# Mutating a minibinder against a Lichenibacterium DUF6894 protein

A phenylalanine on an exposed strand marks the binding site of this target, a DUF6894 domain-containing protein from Lichenibacterium. The strand runs into an acidic loop, and a nearby helix presents a mix of aliphatic and polar side chains.

Target sequence: MPRYYFDIYDNENLFQDDYGIELESLYAARDQAIALLPDVARDVLPDGDHHTFKAVVKCRERRVRYVVSLTLDGAWVEPPTYAEGEPAPP

Starting minibinder, 68 residues: DYYNPNYVWYVYAFVKKKDGSRKLYRFEFYSEKDAEEKRDELKRMAENGELPDDIDDIFVIVISRRLN

Predicted starting complex, target first:
């Protein structure tokens, strides 16, 4: 079976996969990369209003074959008041 | 492999080393119980300061995958 390597970014923090895993196809590797990101996010979030997780799938020759990102972009529609527990404005 | 619909469980350890490098390690199990025990062992070692000397911190997740 082909071997694939999964490098994972937690924002700018790269976790490098030096070991890899044998999977039946590139599509299986893609699906595993996509499935991995929600679980990383569950363990890391909440951590502010903006956060990107990225998975990079590389083949045996270490060429990039697939990239997927999961991005959180949050925003206040109306800023909370001091009475609602937000830190006082500068 | 059509006729073997078993699952595999992966325990992923996201490791930050004291030298600043970051590595992804993977452990493979064919039982959810064994994978959860491994995850809990690693979490306990991290919480209790029992990780190897070259490791600064880890976090650990478990993923299941259906075999073909």
């Amino acid at each position: 079976m082909p071997r694939y390597y999964f490098d994972i970014y937690d924002n700018e923090n790269l976790f490098q996969d030096d070991y890899g895993i044998e999977l039946e196809s590139l599509y299986a590797a893609r699906d595993q990369a996509i499935a991995l990101l929600p679980d990383v996010a569950r363990d890391v979030l909440p951590d502010g209003d903006h956060h990107t997780f990225k998975a990079v799938v590389k083949c045996r020759e270490r060429r990039v074959r697939y990239v997927v990102s999961l991005t959180l972009d949050g925003a206040w529609v109306e800023p909370p008041t001091y009475a609602e527990g937000e830190p006082a404005p500068p | 492999d059509y006729y073997n619909p078993n699952y595999v469980w992966y325990v992923y350890a996201f490791v930050k080393k004291k030298d600043g490098s970051r590595k992804l390690y993977r452990f493979e199990f064919y039982s959810e119980k064994d994978a959860e025990e491994k995850r809990d062992e690693l979490k306990r070692m991290a919480e209790n300061g029992e990780l190897p000397d070259d490791i600064d911190d880890i976090f650990v997740i478990v993923i299941s995958r259906r075999l073909n």

That phenylalanine is target F15, and the binder meets the site with three strands. On the first, F14 lies against target I8, F15 and V40, while Y10 and Y12 reach the helix. The second pairs its backbone with target Q16 and sets K23 and R26 against the acidic loop. The third lies along the helix.

All structures and binding outcomes here come from computation, not measurement. Each variant mutates the binder, starting from the best design so far.

Variant 1. With F14K in place, the binder is predicted to underperform the starting design. Binder F14 occupies the hydrophobic patch formed by target I8, F15 and V40, and with lysine there the model finds no reliable binding mode. Losing the ring and putting a charge among nonpolar groups are both likely costs, so F14 stays.

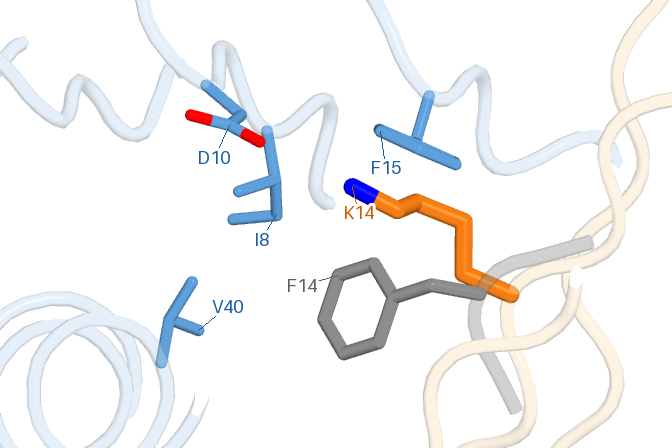
F14K laid onto the earlier pose near target I8, D10, F15 and V40, with the old side chain gray, the new one orange and target residues blue. These views use one predicted model apiece and draw its polar contacts as dashes; only those that persist from model to model count as bonds in the text.

Variant 2. My read on R26K is a probable loss in predicted affinity. Binder R26 forms a salt bridge with target D17, hydrogen-bonds to the backbone of target G20 and rests on target I21. The lysine version cannot be placed with confidence. Charge alone seems insufficient, perhaps because arginine's flat, branched tip can serve several partners at once.

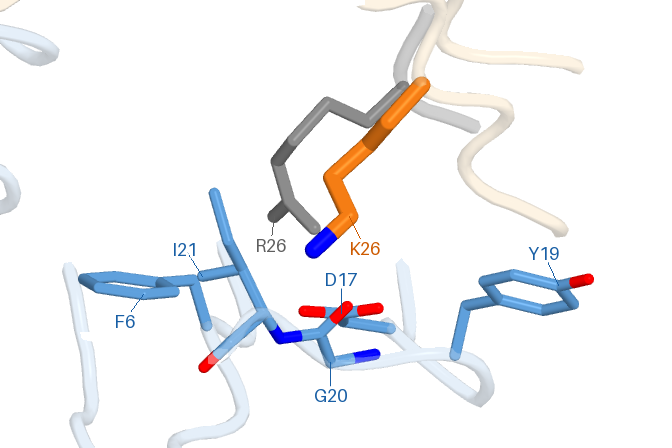
R26K laid onto the earlier pose, beside target F6, D17, Y19, G20 and I21.

Variant 3. So, R22K/R26K versus the starting design: the variant is predicted to bind more weakly. Binder R22 hydrogen-bonds to target N13, stretches along target N13, L14 and F15, and pairs its backbone with target Q16. No dependable complex emerges with the two lysines. Since R26K is unfavorable alone, this says little about R22K.

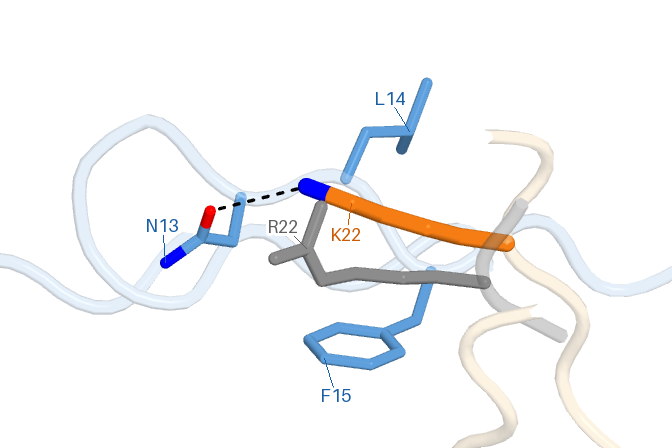
R22K with target N13, L14 and F15.

Variant 4. With R22Q in place, modelled binding falls below that of the starting design. Glutamine could in principle keep the backbone pairing, yet the binder's placement becomes uncertain. This suggests that the arginine side chain matters, through its reach along the target strand or its charge near an acidic surface.

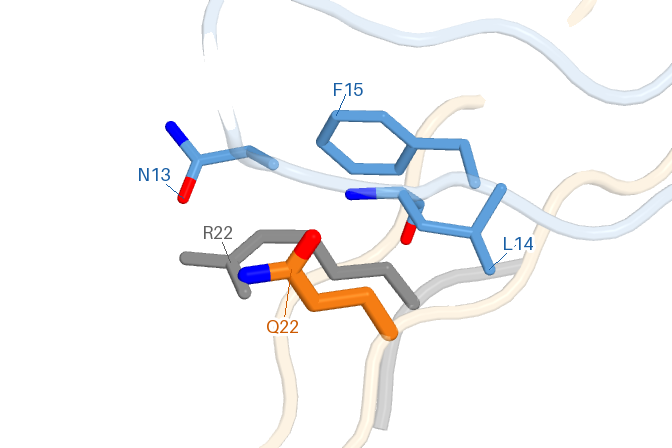
R22Q beside target N13, L14 and F15.

Variant 5. For Y12R/K23R, the prediction is a likely loss in affinity. Binder Y12 hydrogen-bonds to target Q32 and leans on target L36, while binder K23 forms a salt bridge with target D18. The variant gives no trustworthy contacts to compare. Removing a ring from the leucine is a plausible cost, but either mutation could be responsible.

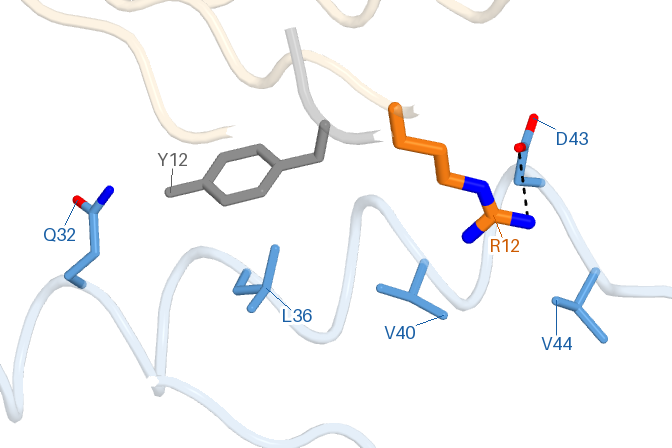
Y12R with target Q32, L36, V40, D43 and V44.

Variant 6. Set R66A against the starting design, and the variant is predicted to bind tighter. Neither arginine nor alanine at this third-strand position keeps a lasting contact with the target, so the contacts do not explain the gain. R66A is carried forward in the new best design so far.

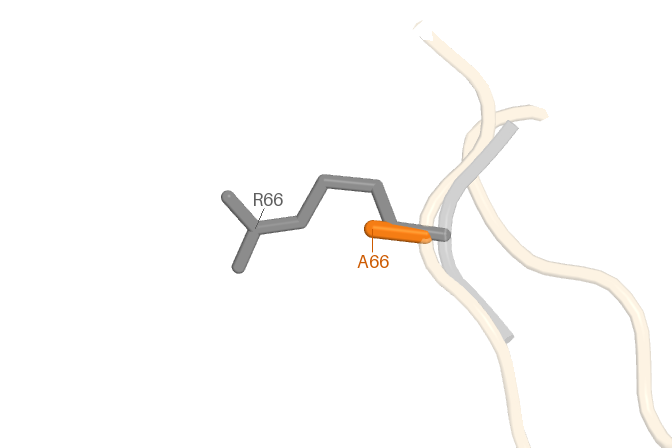
R66A, with no target residue near enough to draw.

Variant 7. With K23L/I63V in place, the binder is expected to underperform the best design so far. Leucine gives up the salt bridge to target D18 and finds no steady partner. Binder position 63 moves from target L36 to target F15, Q16 and D17, and binder Y10 leaves target Q32. The lost charge pair and the rearrangement may both contribute, and neither mutation is kept.

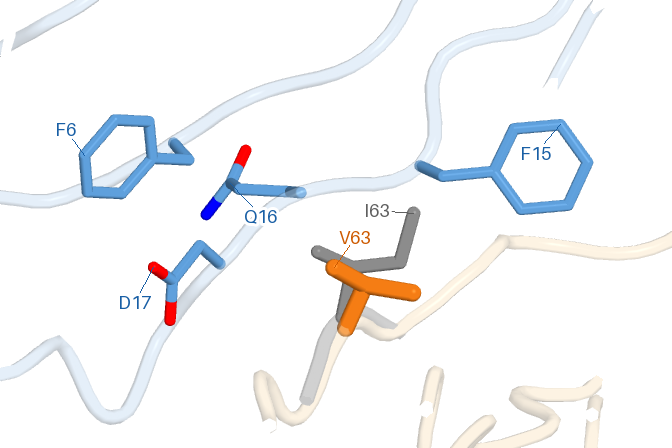
I63V with the old binder laid onto the new pose, near target F6, F15, Q16 and D17.

Variant 8. My read on R22Q, now on top of R66A, is a probable drop in computed affinity. Here binder R22 lacks its hydrogen bond to target N13 but still lies along target N13, L14 and F15. Glutamine again leaves the complex poorly defined, which suggests that arginine offers more than that hydrogen bond.

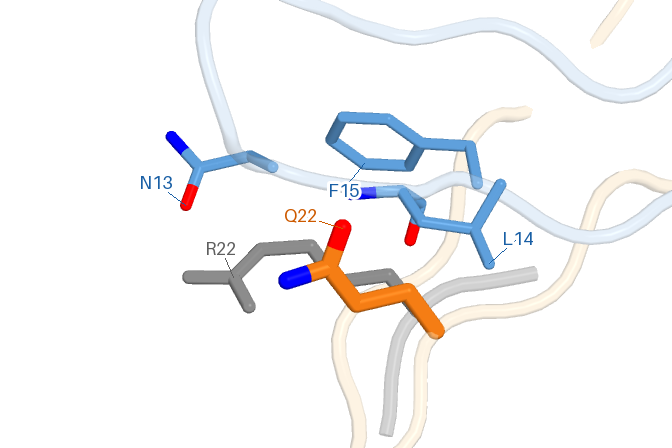
R22Q near target N13, L14 and F15.

Variant 9. So, Y3D/N68Q versus the best design so far: the variant is predicted to bind much tighter. Both positions sit in binder loops. Position 3 has no stable contact before or after, and Q68 drops the hydrogen bond that N68 makes to target E24. These contacts cannot account for so large a gain, and neither mutation can be credited alone. Both are carried forward.

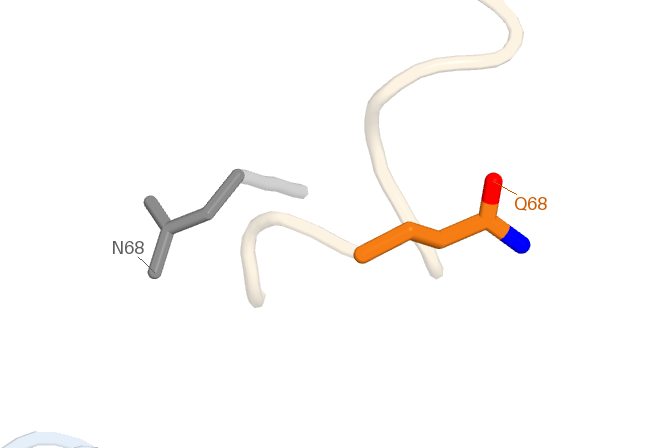
N68Q with the old binder laid onto the new pose and no target residue in drawing range.

Variant 10. With V62I/A66R in place, predicted binding falls far below the best design so far. In that design the third strand sits differently than at the start, with binder V62 against target D39, V40 and D43. Isoleucine only grazes target D39, and restoring R66 loses alanine's faint touch on target Q32. The larger side chain may fit the helix poorly, but the variant also undoes a favorable mutation.

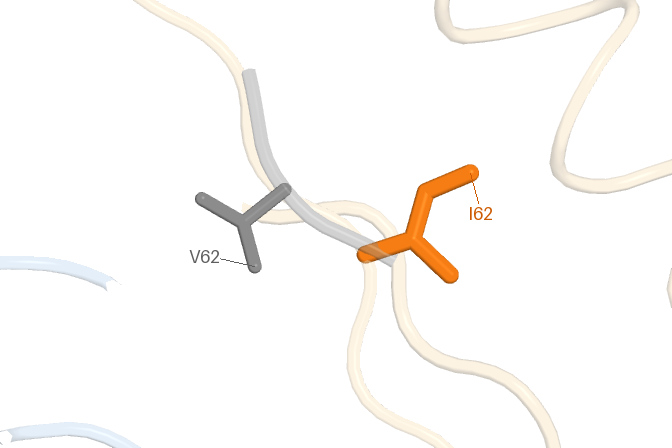
V62I with the old binder laid onto the new pose and no target residue close enough to show.

Variant 11. For V15A/F59L, the prediction points to a large gain in affinity. Binder F59 only brushes target F15 and V44, whereas leucine settles against target F15. Binder position 15 stays in marginal contact with that ring, and binder K23 gains a hydrogen bond to target Q16. Two smaller side chains may let the sheet seat more closely, though their effects are not separated. Both join the best design so far.

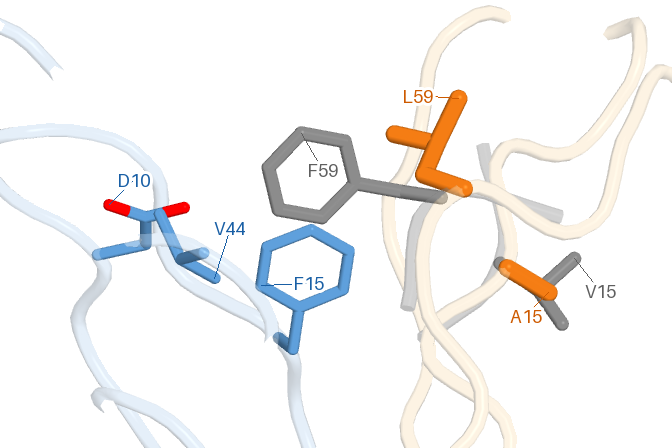
V15A/F59L with target D10, F15 and V44.

Variant 12. Compare V62A with the best design so far, and the two are predicted to bind about the same. Alanine keeps contact with target D39 and V40 but no longer rests on target D43, which gains a hydrogen bond from the backbone of binder I61. The changes may offset each other. V62 is retained.

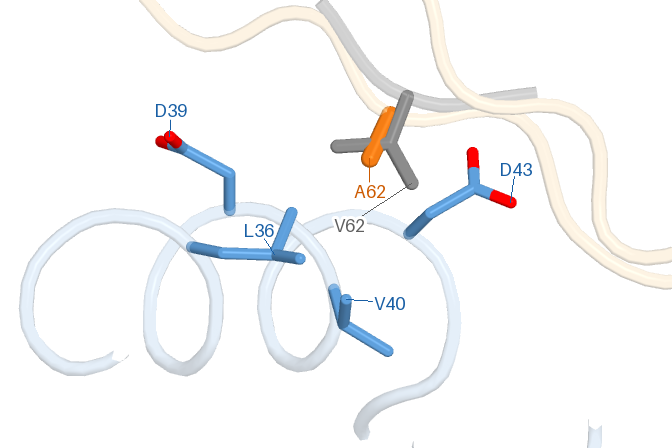
V62A facing target L36, D39, V40 and D43.

Variant 13. With R22V/S64F in place, the binder is predicted to underperform the best design so far by a wide margin. V22 loses the backbone pairing with target Q16 and scarcely reaches target F15. Binder S64 hydrogen-bonds to target D39, whereas F64 lies among target F6, I21, Q32 and L36. The pose shifts: binder Y10 and Y12 lose their helix contacts, Y12 moves to target D17 and I21, and binder L24 meets target Y19. The new hydrophobic packing apparently fails to repay what is displaced.

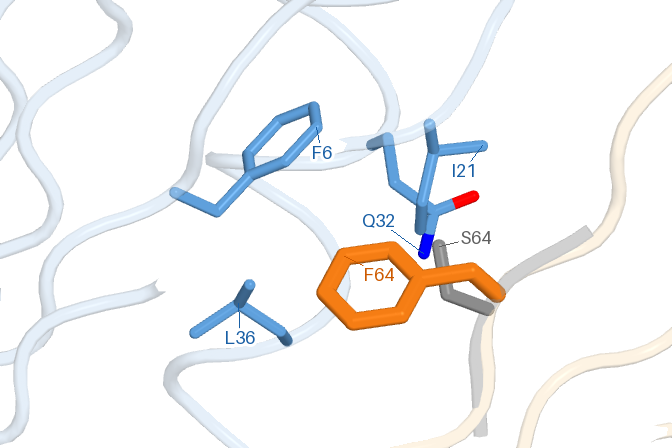
S64F with the old binder laid onto the new pose, among target F6, I21, Q32 and L36.

Variant 14. My read on R22E/V62H is a probable steep loss in modelled affinity. No convincing binding mode remains. Glutamate reverses the charge of binder position 22 near an acidic surface, and histidine puts a bulkier, polar ring where valine fits against target V40. Either could be disruptive.

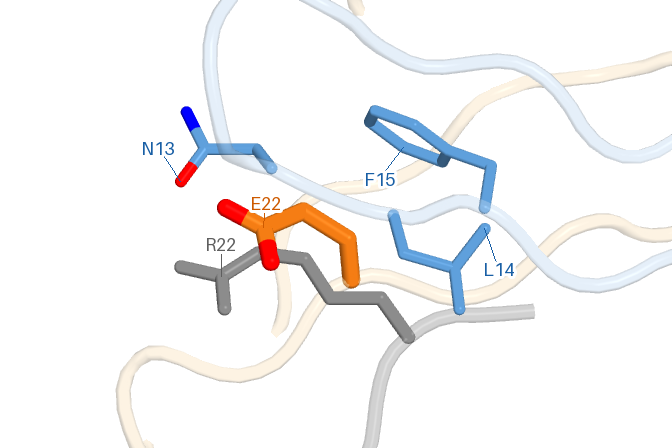
R22E with target N13, L14 and F15.

Variant 15. So, R22Y/E28R versus the best design so far: the variant is expected to bind far more weakly. Binder R22 lies on target N13 and F15, binder E28 only skims target I21, and the variant has no well-defined pose. The R22Q results make the loss of R22 the likelier cause, though E28R is untested alone.

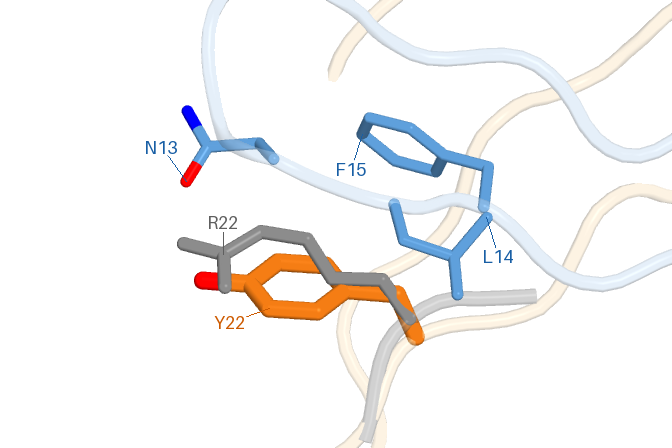
R22Y laid onto the earlier pose, beside target N13, L14 and F15.

Variant 16. With F14W/S64K in place, computed binding trails far behind the best design so far. The binder adopts a different pose, in which W14 leaves target I8 and F15 for target L36, D39 and V40, hydrogen-bonding to the aspartate. Binder K64 loses serine's bond to that aspartate and only brushes target F15. Tryptophan may be too large for the original patch, although lysine could also drive the move.

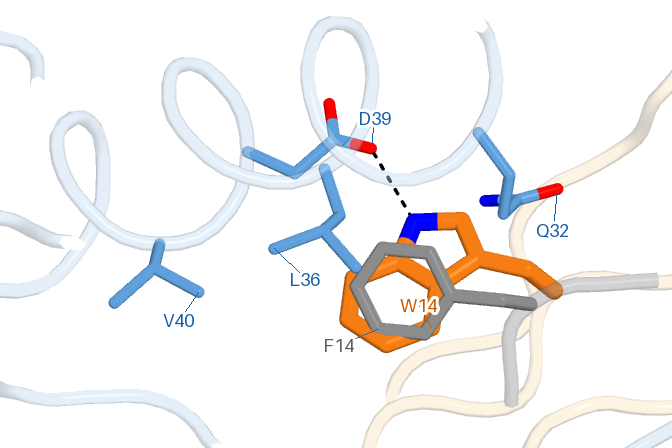
F14W with the old binder laid onto the new pose, near target Q32, L36, D39 and V40.

Variant 17. For F14R/K23R, the prediction is a likely large loss in affinity. Binder R14 gains a salt bridge to target D10 and still touches target F15, but abandons target I8 and V40. Binder R23 keeps lysine's polar links to target Q16 and D18, while binder Y10 loses target Q32. Together with F14K, this suggests that a charged side chain at position 14 cannot replace hydrophobic packing, even when it finds a partner.

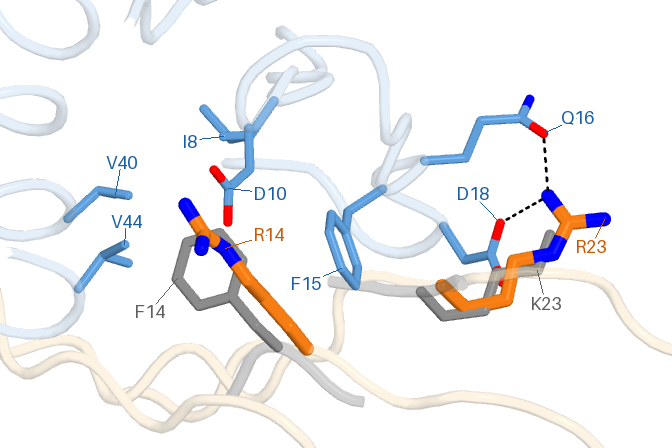
F14R/K23R with target I8, D10, F15, Q16, D18, V40 and V44.

Variant 18. Set K23Y/V62H against the best design so far, and the variant is predicted to bind much more weakly. Tyrosine cannot reproduce the salt bridge from binder K23 to target D18, and histidine may crowd the target helix. As in the other V62H variant, the model cannot place the binder reliably, but neither case isolates that mutation.

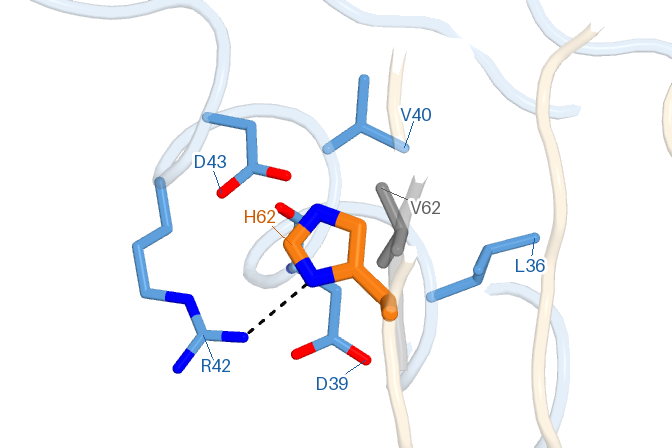
V62H with target L36, D39, V40, R42 and D43.

The best design overall is variant 11, which carries Y3D/V15A/F59L/R66A/N68Q. It is predicted to bind far better than the start, and its interface is modelled with confidence.

Final sequence: DYDNPNYVWYVYAFAKKKDGSRKLYRFEFYSEKDAEEKRDELKRMAENGELPDDIDDILVIVISRALQ

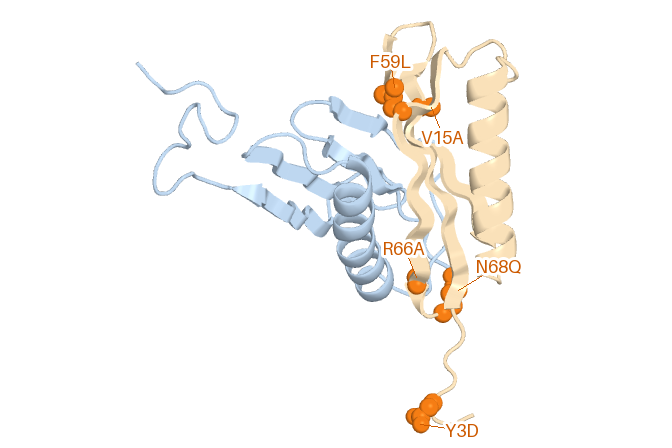
The whole final complex, with the target pale blue, the binder pale orange and side chains that differ from the start as orange spheres.

The predictions favor a binder that covers target F15 with moderately sized hydrophobic side chains. Phenylalanine at binder position 14 also spans target I8 and V40, and leucine at 59, introduced together with alanine at 15, adds packing on the ring. Binder Y10 and Y12 extend the interface toward target I21, Q32 and L36.

Along the target strand and acidic loop, the predictions favor backbone pairing from binder R22 and L24 to target Q16, supported by basic side chains. Single mutations support arginine at binder positions 22 and 26, and even lysine falls short at 26. Lysine at binder position 23 appears to suit target D18, though that evidence comes only from paired mutations.

Against the target helix, they favor small side chains: binder V60 on target V44, valine or alanine at binder position 62, and serine at 64 to hydrogen-bond with target D39. Alanine is preferred to arginine at binder position 66, and Y3D/N68Q is favored as a pair, for reasons the contacts do not reveal. The changes to avoid in the binder are a positive charge at 14, replacement of R22 or R26 and, less certainly, extra bulk at 14, 62 or 64.